# Editing a minibinder against an ERCC4 domain-containing protein

The starting design is a 65-residue minibinder that rests three helices and a connecting loop against its target, an ERCC4 domain-containing protein from Peptostreptococcaceae.

Target sequence: MLKINAKDYTVMFDTREQDLFIPAVLHKKGIQVKRQKLDTGDYAIEYKDGYIPPVVVERKASCDELISNMLDHRKDANGNNRFIRELQRSKQQGLKVYLLIQDKDYYLKLITGEYRSKVNPKAISGMIISLLAKYPNLHIIAVDKELSPSMVYKILYYELRENLKDMLK

Starting binder: MKQKSKKELEKIIKELLELFEEELKIPSTIFFEQIIESSKNLDKAIERLVKALKKNGVSTDKIKF

The two are predicted to dock like this:
């Protein structure tokens, strides 16, 4: 039977993460955290100082930030912006990406068009659905900011747990 | 005027989302559960949806509020 003790894993947050709200709340709750340079995403998890399941959480502070990233005009030679290049790399590496939107009104904003961009809701929703179709490794979760530490922990812990269980099969 | 139950408000939201999808081709109905779960005040969610429909020239006369 698989048993995972709290001391056996650590939530890592990327060295470039400027908003330390999530690490601070996790630390206060007795969850081990450490700052670690991550190639992709803002959060990951390490088990017994050696195993890192192929899962990350990428944080967006708002619906507007996500939309801004999707619409960024600064593109490489292949016509891809930084956000798309990150998704392409994650898919190639077999990395599961949870895009965590810290915006409780995310879904309403997508439908009503209550965001800064002038791109209409049909086009924005179409882009998001197209990304989900093209990148089956991408998952989008929107929560209130206050719930985001719990959500990061639950995502990473259960992904760890299920990956460890699969290793025992 | 009596307050509507949560179930009555959810039905209104579902019908409003159907109007967004039918009239504006926004794939809105797939977000129904997330909107219900994330909204602290369903009356305010309804108000926002109605305002957005009206801004886009879509009548809500078919919906019983």

All structures here are modeled, and their effects on binding are estimates untested by experiment.

The binder gathers around a hydrophobic stretch of target helix. Binder L17, F20, S28 and F31 meet target I111; F31, Q34 and I35 lie against target Y107; and I35, A45, R48 and L49 cover target L108, with A52 beside target T112. Binder K25, I26, P27 and I30 reach a neighboring patch formed by target P121, K122, S125 and I129. Among the polar contacts, binder S38 hydrogen-bonds to the backbone of target K104, K40 forms a salt bridge with target D144, and R48 pairs with target D105 and E114.

Each trial edits the parent sequence, meaning the best design so far, and is compared with it. Residues numbered above 100 always belong to the target.

## Trial 1: F20→N and S39→H

Once F20→N and S39→H are made, the predicted interaction with the target is undermined. F20 in the first helix rests on target I111, which the smaller, polar N20 only grazes. H39 gains a hydrogen bond to target D105 and settles against L108, but the K40–D144 salt bridge and the A45–L108 contact disappear. The new contacts apparently do not repay these losses.

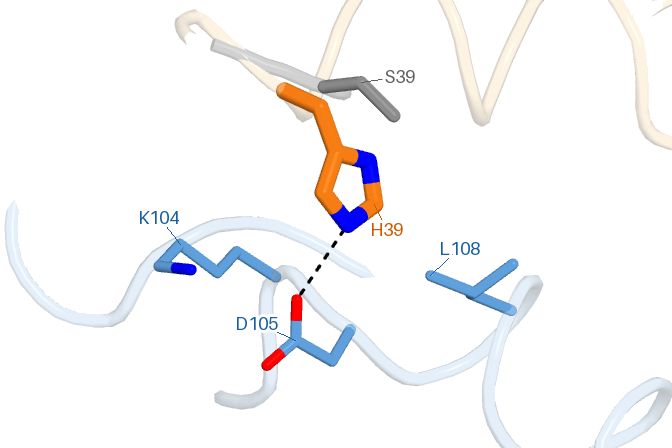
S39→H beside target K104, D105 and L108, with the old side chain in gray, the new one in orange and target residues in blue. Here and below, any dashes link polar atoms that lie close in one sampled model; some don't hold up in repeat predictions, and the text doesn't count them.

## Trial 2: I13→V and S28→T

My read on I13→V with S28→T is a large loss in predicted affinity. Position 13 has no stable contact with the target in either form, and T28 meets target I111 as serine does. The K40–D144 salt bridge is lost. Threonine's branched side chain might strain the loop, but the contacts do not explain so large a drop.

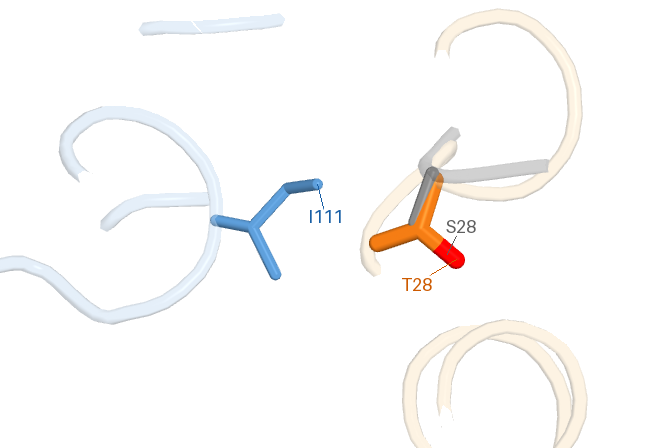
S28→T next to target I111.

## Trial 3: F20→W and I26→L

The binder is changed by F20→W and I26→L, and what follows is a severe impairment of predicted binding. In the parent sequence, F20 touches target I111 and I26 touches target P121 and K122. The variant cannot be placed reliably, so its contacts are unknown. Both edits retain hydrophobic character, which suggests that size or shape matters at one or both positions.

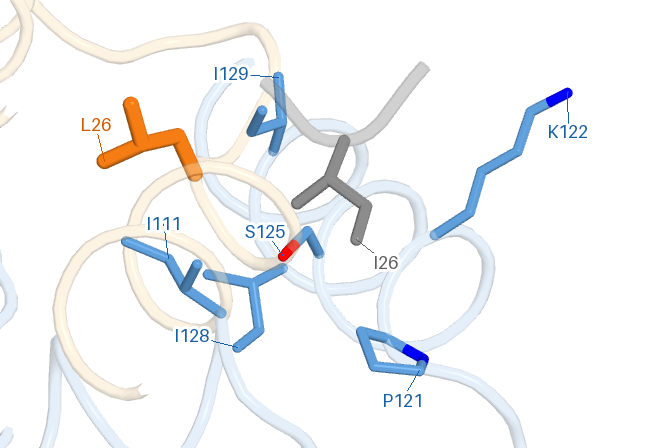
I26→L, with the variant overlaid on the earlier design's pose, near target I111, P121, K122, S125, I128 and I129.

## Trial 4: Q34→W and A45→M

For the Q34→W, A45→M variant, computed binding is far weaker than that of the parent sequence. Q34 ordinarily lies against target Y107 and A45 against target L108, but with both enlarged the model finds no convincing arrangement. Crowding is a plausible cause, though neither edit can be singled out.

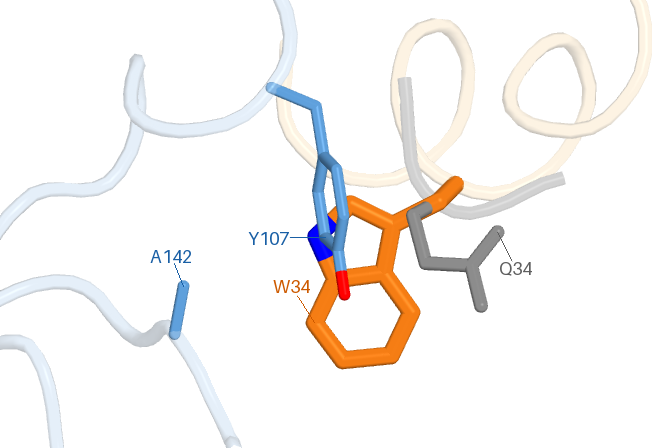
Q34→W with target Y107 and A142.

## Trial 5: E21→K and A45→V

Against the parent sequence, E21→K with A45→V is predicted to win on binding. V45 keeps alanine's contact with target L108, and its extra methyl groups may fill that space better. Position 21 makes no lasting contact before or after, although reversing its charge could affect the helix or longer-range electrostatics. The gain comes despite losing the K40–D144 salt bridge, so that pair looks dispensable. Both edits are carried forward.

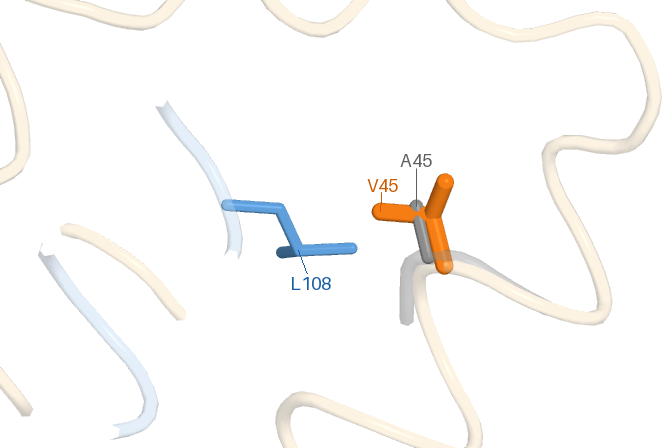
A45→V beside target L108.

## Trial 6: S28→N and F31→Y

The variant with S28→N and F31→Y is predicted to lower affinity. N28 still meets target I111, and Y31 touches target Y107, L110 and I111, just as F31 does in the new parent sequence. The unchanged partners leave the loss unexplained. Both edits bring extra polar atoms to a hydrophobic surface, where shedding their water may be costly.

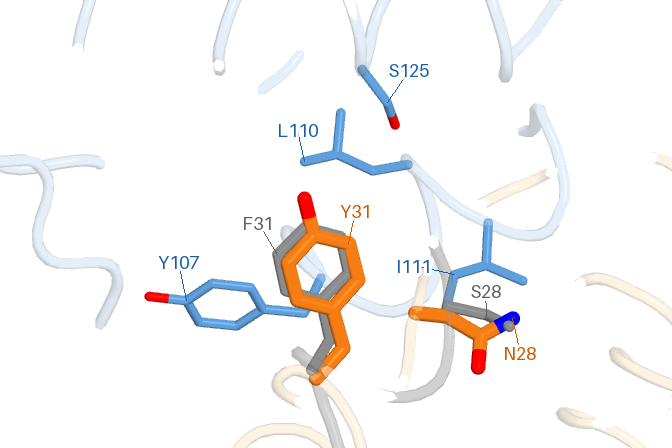
F31→Y and S28→N among target Y107, L110, I111 and S125.

## Trial 7: I35→L and V45→L

With I35→L and V45→L in place, the modeled interaction weakens. Position 35 extends its reach from target Y107 to L108 and I111 as well, while L45 only brushes L108. Binder F20 picks up target T112 and F31 picks up S125, but I26 leaves K122 and S38 loses its hydrogen bond to K104. Such scattered changes suggest that the leucines shift how the binder sits, adding contacts without improving the fit.

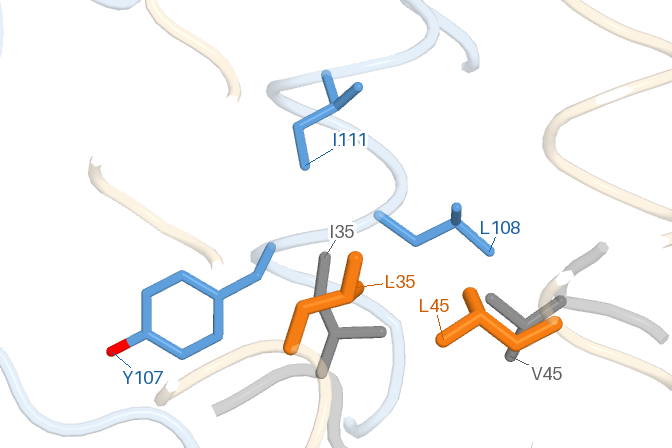
I35→L and V45→L with target Y107, L108 and I111.

## Trial 8: S28→M and F31→V

I read S28→M with F31→V as a loss in predicted affinity. Position 28 trades target I111 for S125 and I129. V31 holds on to target Y107 but no longer reaches L110 or I111. Both positions thus withdraw from I111, and methionine's new contacts seem a poor substitute.

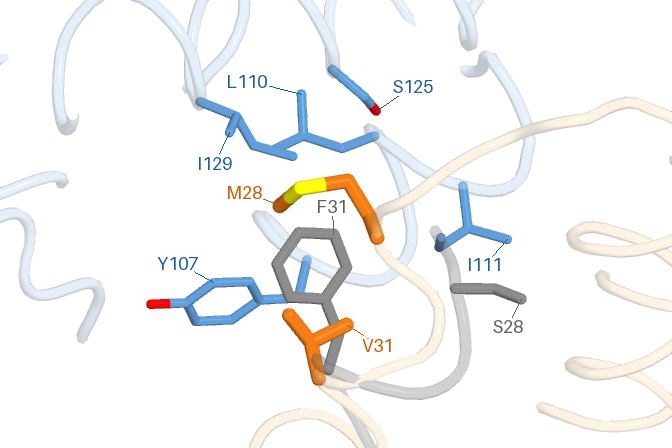
F31→V and S28→M near target Y107, L110, I111, S125 and I129.

## Trial 9: I26→W and F31→L

The edits are I26→W and F31→L, and the expected result is impaired binding. W26 keeps target P121 and K122 and adds I111 and S125, whereas L31 retains only I111. Elsewhere, binder I35 gains I111 and R48 presses against D105, but the K25–K122 and P27–S125 contacts and the S38 hydrogen bond are lost. A large ring in the loop apparently cannot replace the one at position 31, and may displace its neighbors.

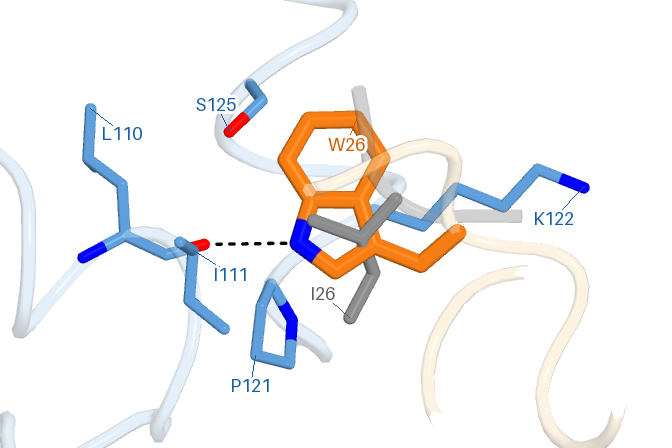
I26→W with target L110, I111, P121, K122 and S125.

## Trial 10: F31→V and S38→D

The variant assessed here carries F31→V and S38→D, and its predicted binding is weaker than the parent sequence's. V31 touches target Y107 and I111 but misses L110. D38 gives up the backbone hydrogen bond and merely skims target K104 and Y107. Reduced hydrophobic coverage and a poorly partnered carboxylate could each contribute.

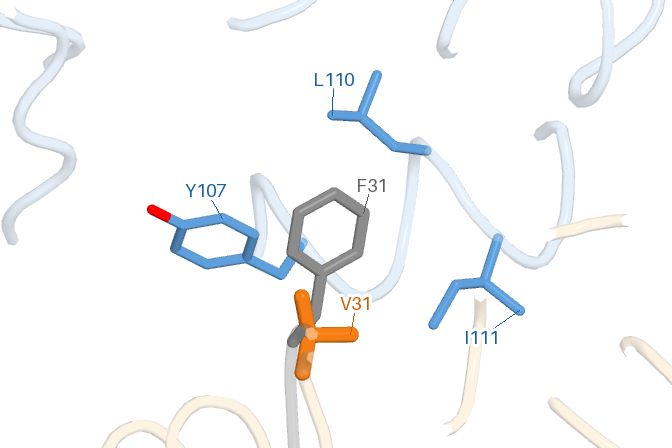
F31→V beside target Y107, L110 and I111.

## Trial 11: S28→N and R48→Y

Against the parent sequence, S28→N with R48→Y is predicted to lose heavily on binding. No dependable pose emerges. In the parent sequence, S28 touches target I111, while R48 lies along L108 and forms salt bridges with D105 and E114. Tyrosine cannot supply that positive charge. This may be why the loss exceeds that of trial 6, which also contains S28→N.

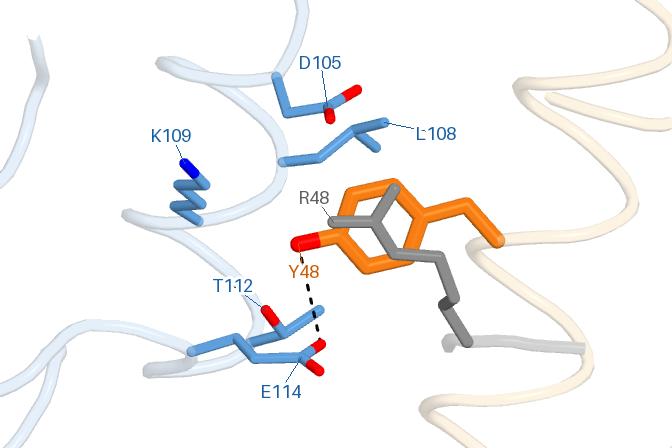
R48→Y among target D105, L108, K109, T112 and E114.

## Trial 12: F20→A and S28→T

The pair F20→A and S28→T is computed to be strongly affinity-lowering. A20 no longer holds target I111, T28 still touches it, and binder I26 slips off target K122. Removing the ring probably leaves I111 less well covered. However, S28→T also appears in the large loss of trial 2, so either edit could be responsible.

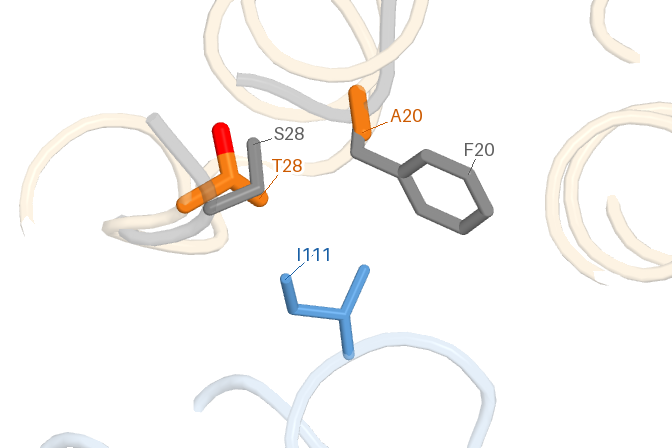
S28→T and F20→A around target I111.

## Trial 13: Q34→D and L49→V

Once Q34→D and L49→V are made, the predicted interaction is badly undermined. The parent sequence sets Q34 against target Y107 and L49 against target L108, while the variant's placement is too uncertain to read. Valine may be too short to cover L108, and aspartate puts a negative charge beside an aromatic ring. Both also favor helices less than the residues they replace.

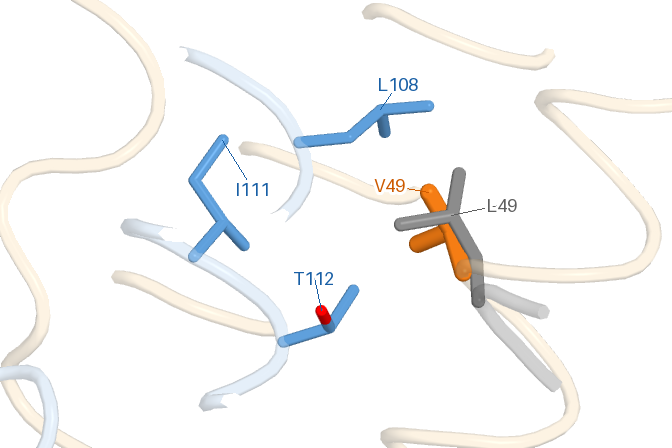
L49→V near target L108, I111 and T112.

## Trial 14: Q34→K and A52→S

My read on Q34→K with A52→S is probably no real difference in predicted affinity. K34 stays on target Y107 and S52 on target T112, although S38 loses its hydrogen bond to K104. Lysine, like glutamine, has a flexible run of methylene groups that can lie along a ring, which may explain the tolerance. The parent sequence is kept.

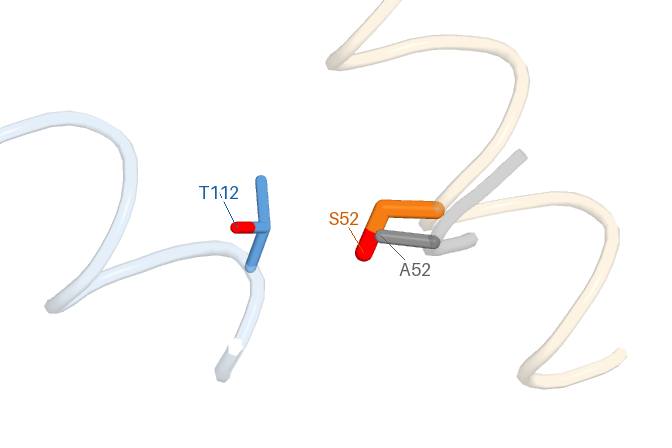
A52→S next to target T112.

## Trial 15: K25→A and Q34→D

The binder receives K25→A and Q34→D, and a sharp fall in computed binding follows. A25 still touches target K122 and D34 still touches Y107, but binder V45 loses L108. These modest changes do not fully explain the drop. Q34→D now features in two large losses, making aspartate suspect here, though it is never tested alone.

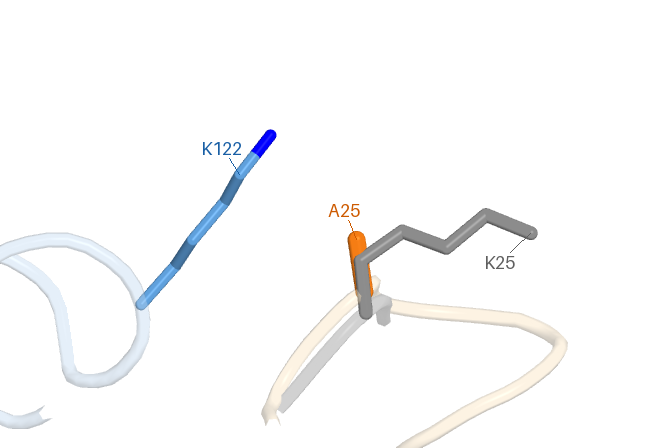
K25→A beside target K122.

## Trial 16: I30→P and S38→L

For the I30→P, S38→L variant, modeled binding is stronger than that of the parent sequence. L38 exchanges serine's backbone hydrogen bond for close contact with target K104, Y107, A142 and V143, extending the interface onto a strand. Covering this largely nonpolar patch plausibly outweighs the lost bond. Position 30 has no persistent contact in either the parent sequence or the variant, but proline could help by stiffening the early part of the second helix. Both edits are carried forward.

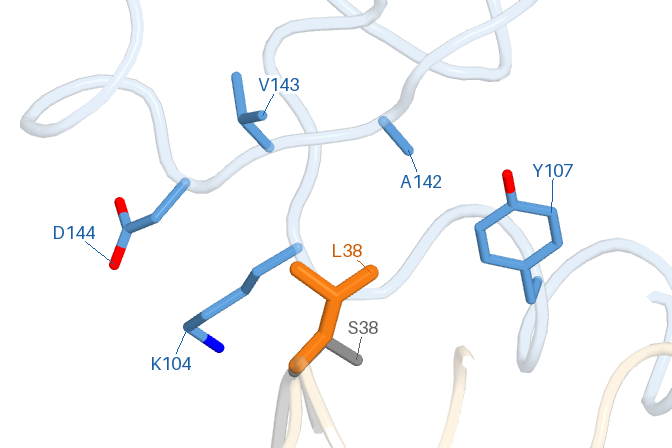
S38→L among target K104, Y107, A142, V143 and D144.

## Trial 17: E23→K and K25→G

Against the parent sequence, E23→K with K25→G likely ties on predicted binding. Position 23 does not steadily engage the target with either charge, and G25 keeps only a trace of lysine's contact with target K122. That contact therefore seems to contribute little. Neither edit is adopted.

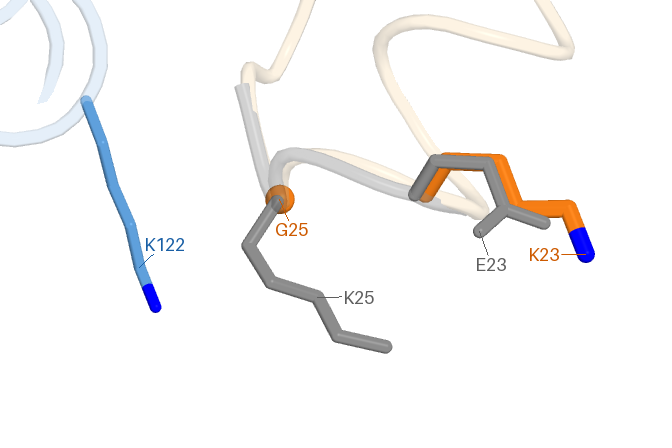
K25→G and E23→K with target K122.

## Trial 18: L17→A and K25→G

The variant with L17→A and K25→G is predicted to lower affinity greatly. A17 falls short of target I111, and G25 again only grazes K122. Binder I35 gains L108, but P27 loses S125 and L38 loses K104. Because K25→G is tolerated in trial 17, L17→A is the likelier cause: leucine probably helps both to cover I111 and to seat the binder.

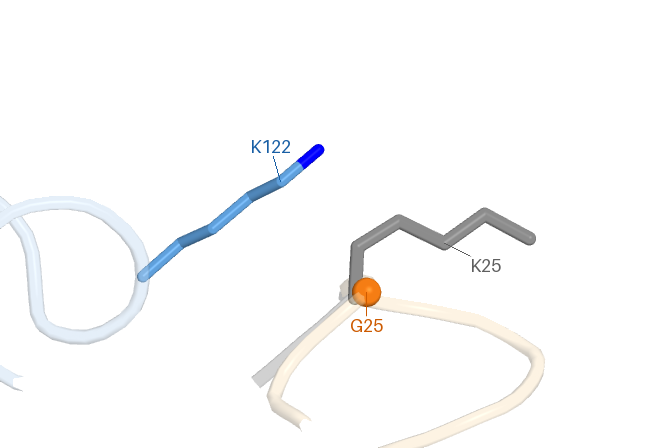
K25→G next to target K122.

## Trial 19: F31→S and Q34→I

After F31→S and Q34→I, the predicted interaction is greatly weakened. In the parent sequence, F31 spans target Y107, L110 and I111, and Q34 adds to the cover over Y107. The variant has no trustworthy bound arrangement. Replacing the ring with a small hydroxyl-bearing side chain probably hollows out the interface, and branched isoleucine may add to the damage.

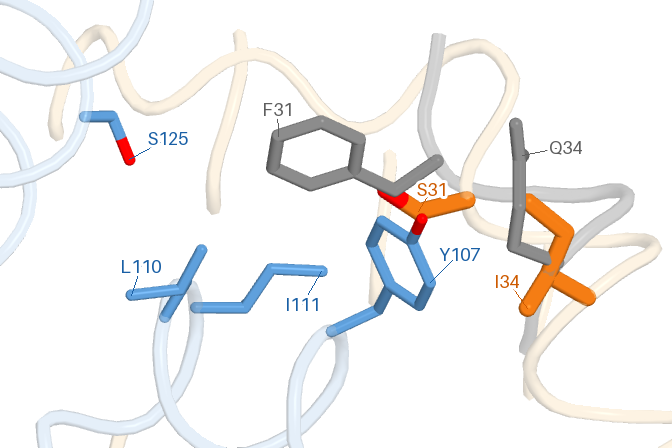
F31→S and Q34→I near target Y107, L110, I111 and S125.

## The resulting design

The best design overall comes from trial 16 and carries E21→K, I30→P, S38→L and A45→V. It is predicted to bind better than the starting design, and its interface is modeled with confidence.

Final binder: MKQKSKKELEKIIKELLELFKEELKIPSTPFFEQIIELSKNLDKVIERLVKALKKNGVSTDKIKF

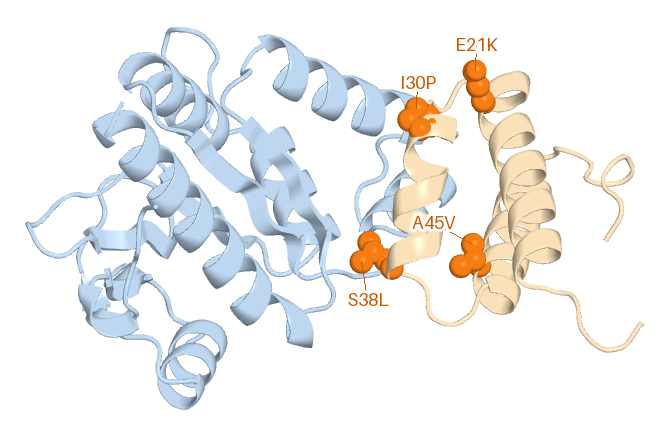
The whole final complex, with the target in pale blue, the binder in pale orange and side chains that differ from the start as orange spheres.

## What this target wants from a binder

The predictions favor closely fitted hydrophobic cover over target Y107, L108 and I111. Since every trial pairs two edits, preferences at single positions remain inferences.

Around target I111, they favor keeping binder L17, F20 and F31, with I26 and a small serine at 28 in the loop. Every variant that alters one of these fares worse, even when the replacement is chemically similar. Around target L108, they favor L49 and a compact valine at 45, where the longer leucine and methionine appear only in losing variants. Leucine at 38 seems to suit the patch running from target Y107 to A142 and V143.

The charged contact that looks most worth keeping is binder R48 with target D105 and E114. Position 34 accepts flexible glutamine or lysine against Y107, whereas variants with aspartate, tryptophan or isoleucine there do much worse. Positions 23, 25 and 52 appear more forgiving, and the K40 salt bridge seems expendable.

The predictions argue against shrinking the central hydrophobic residues or making them more polar, placing aspartate near target Y107, and adding bulk simply to touch more of the target.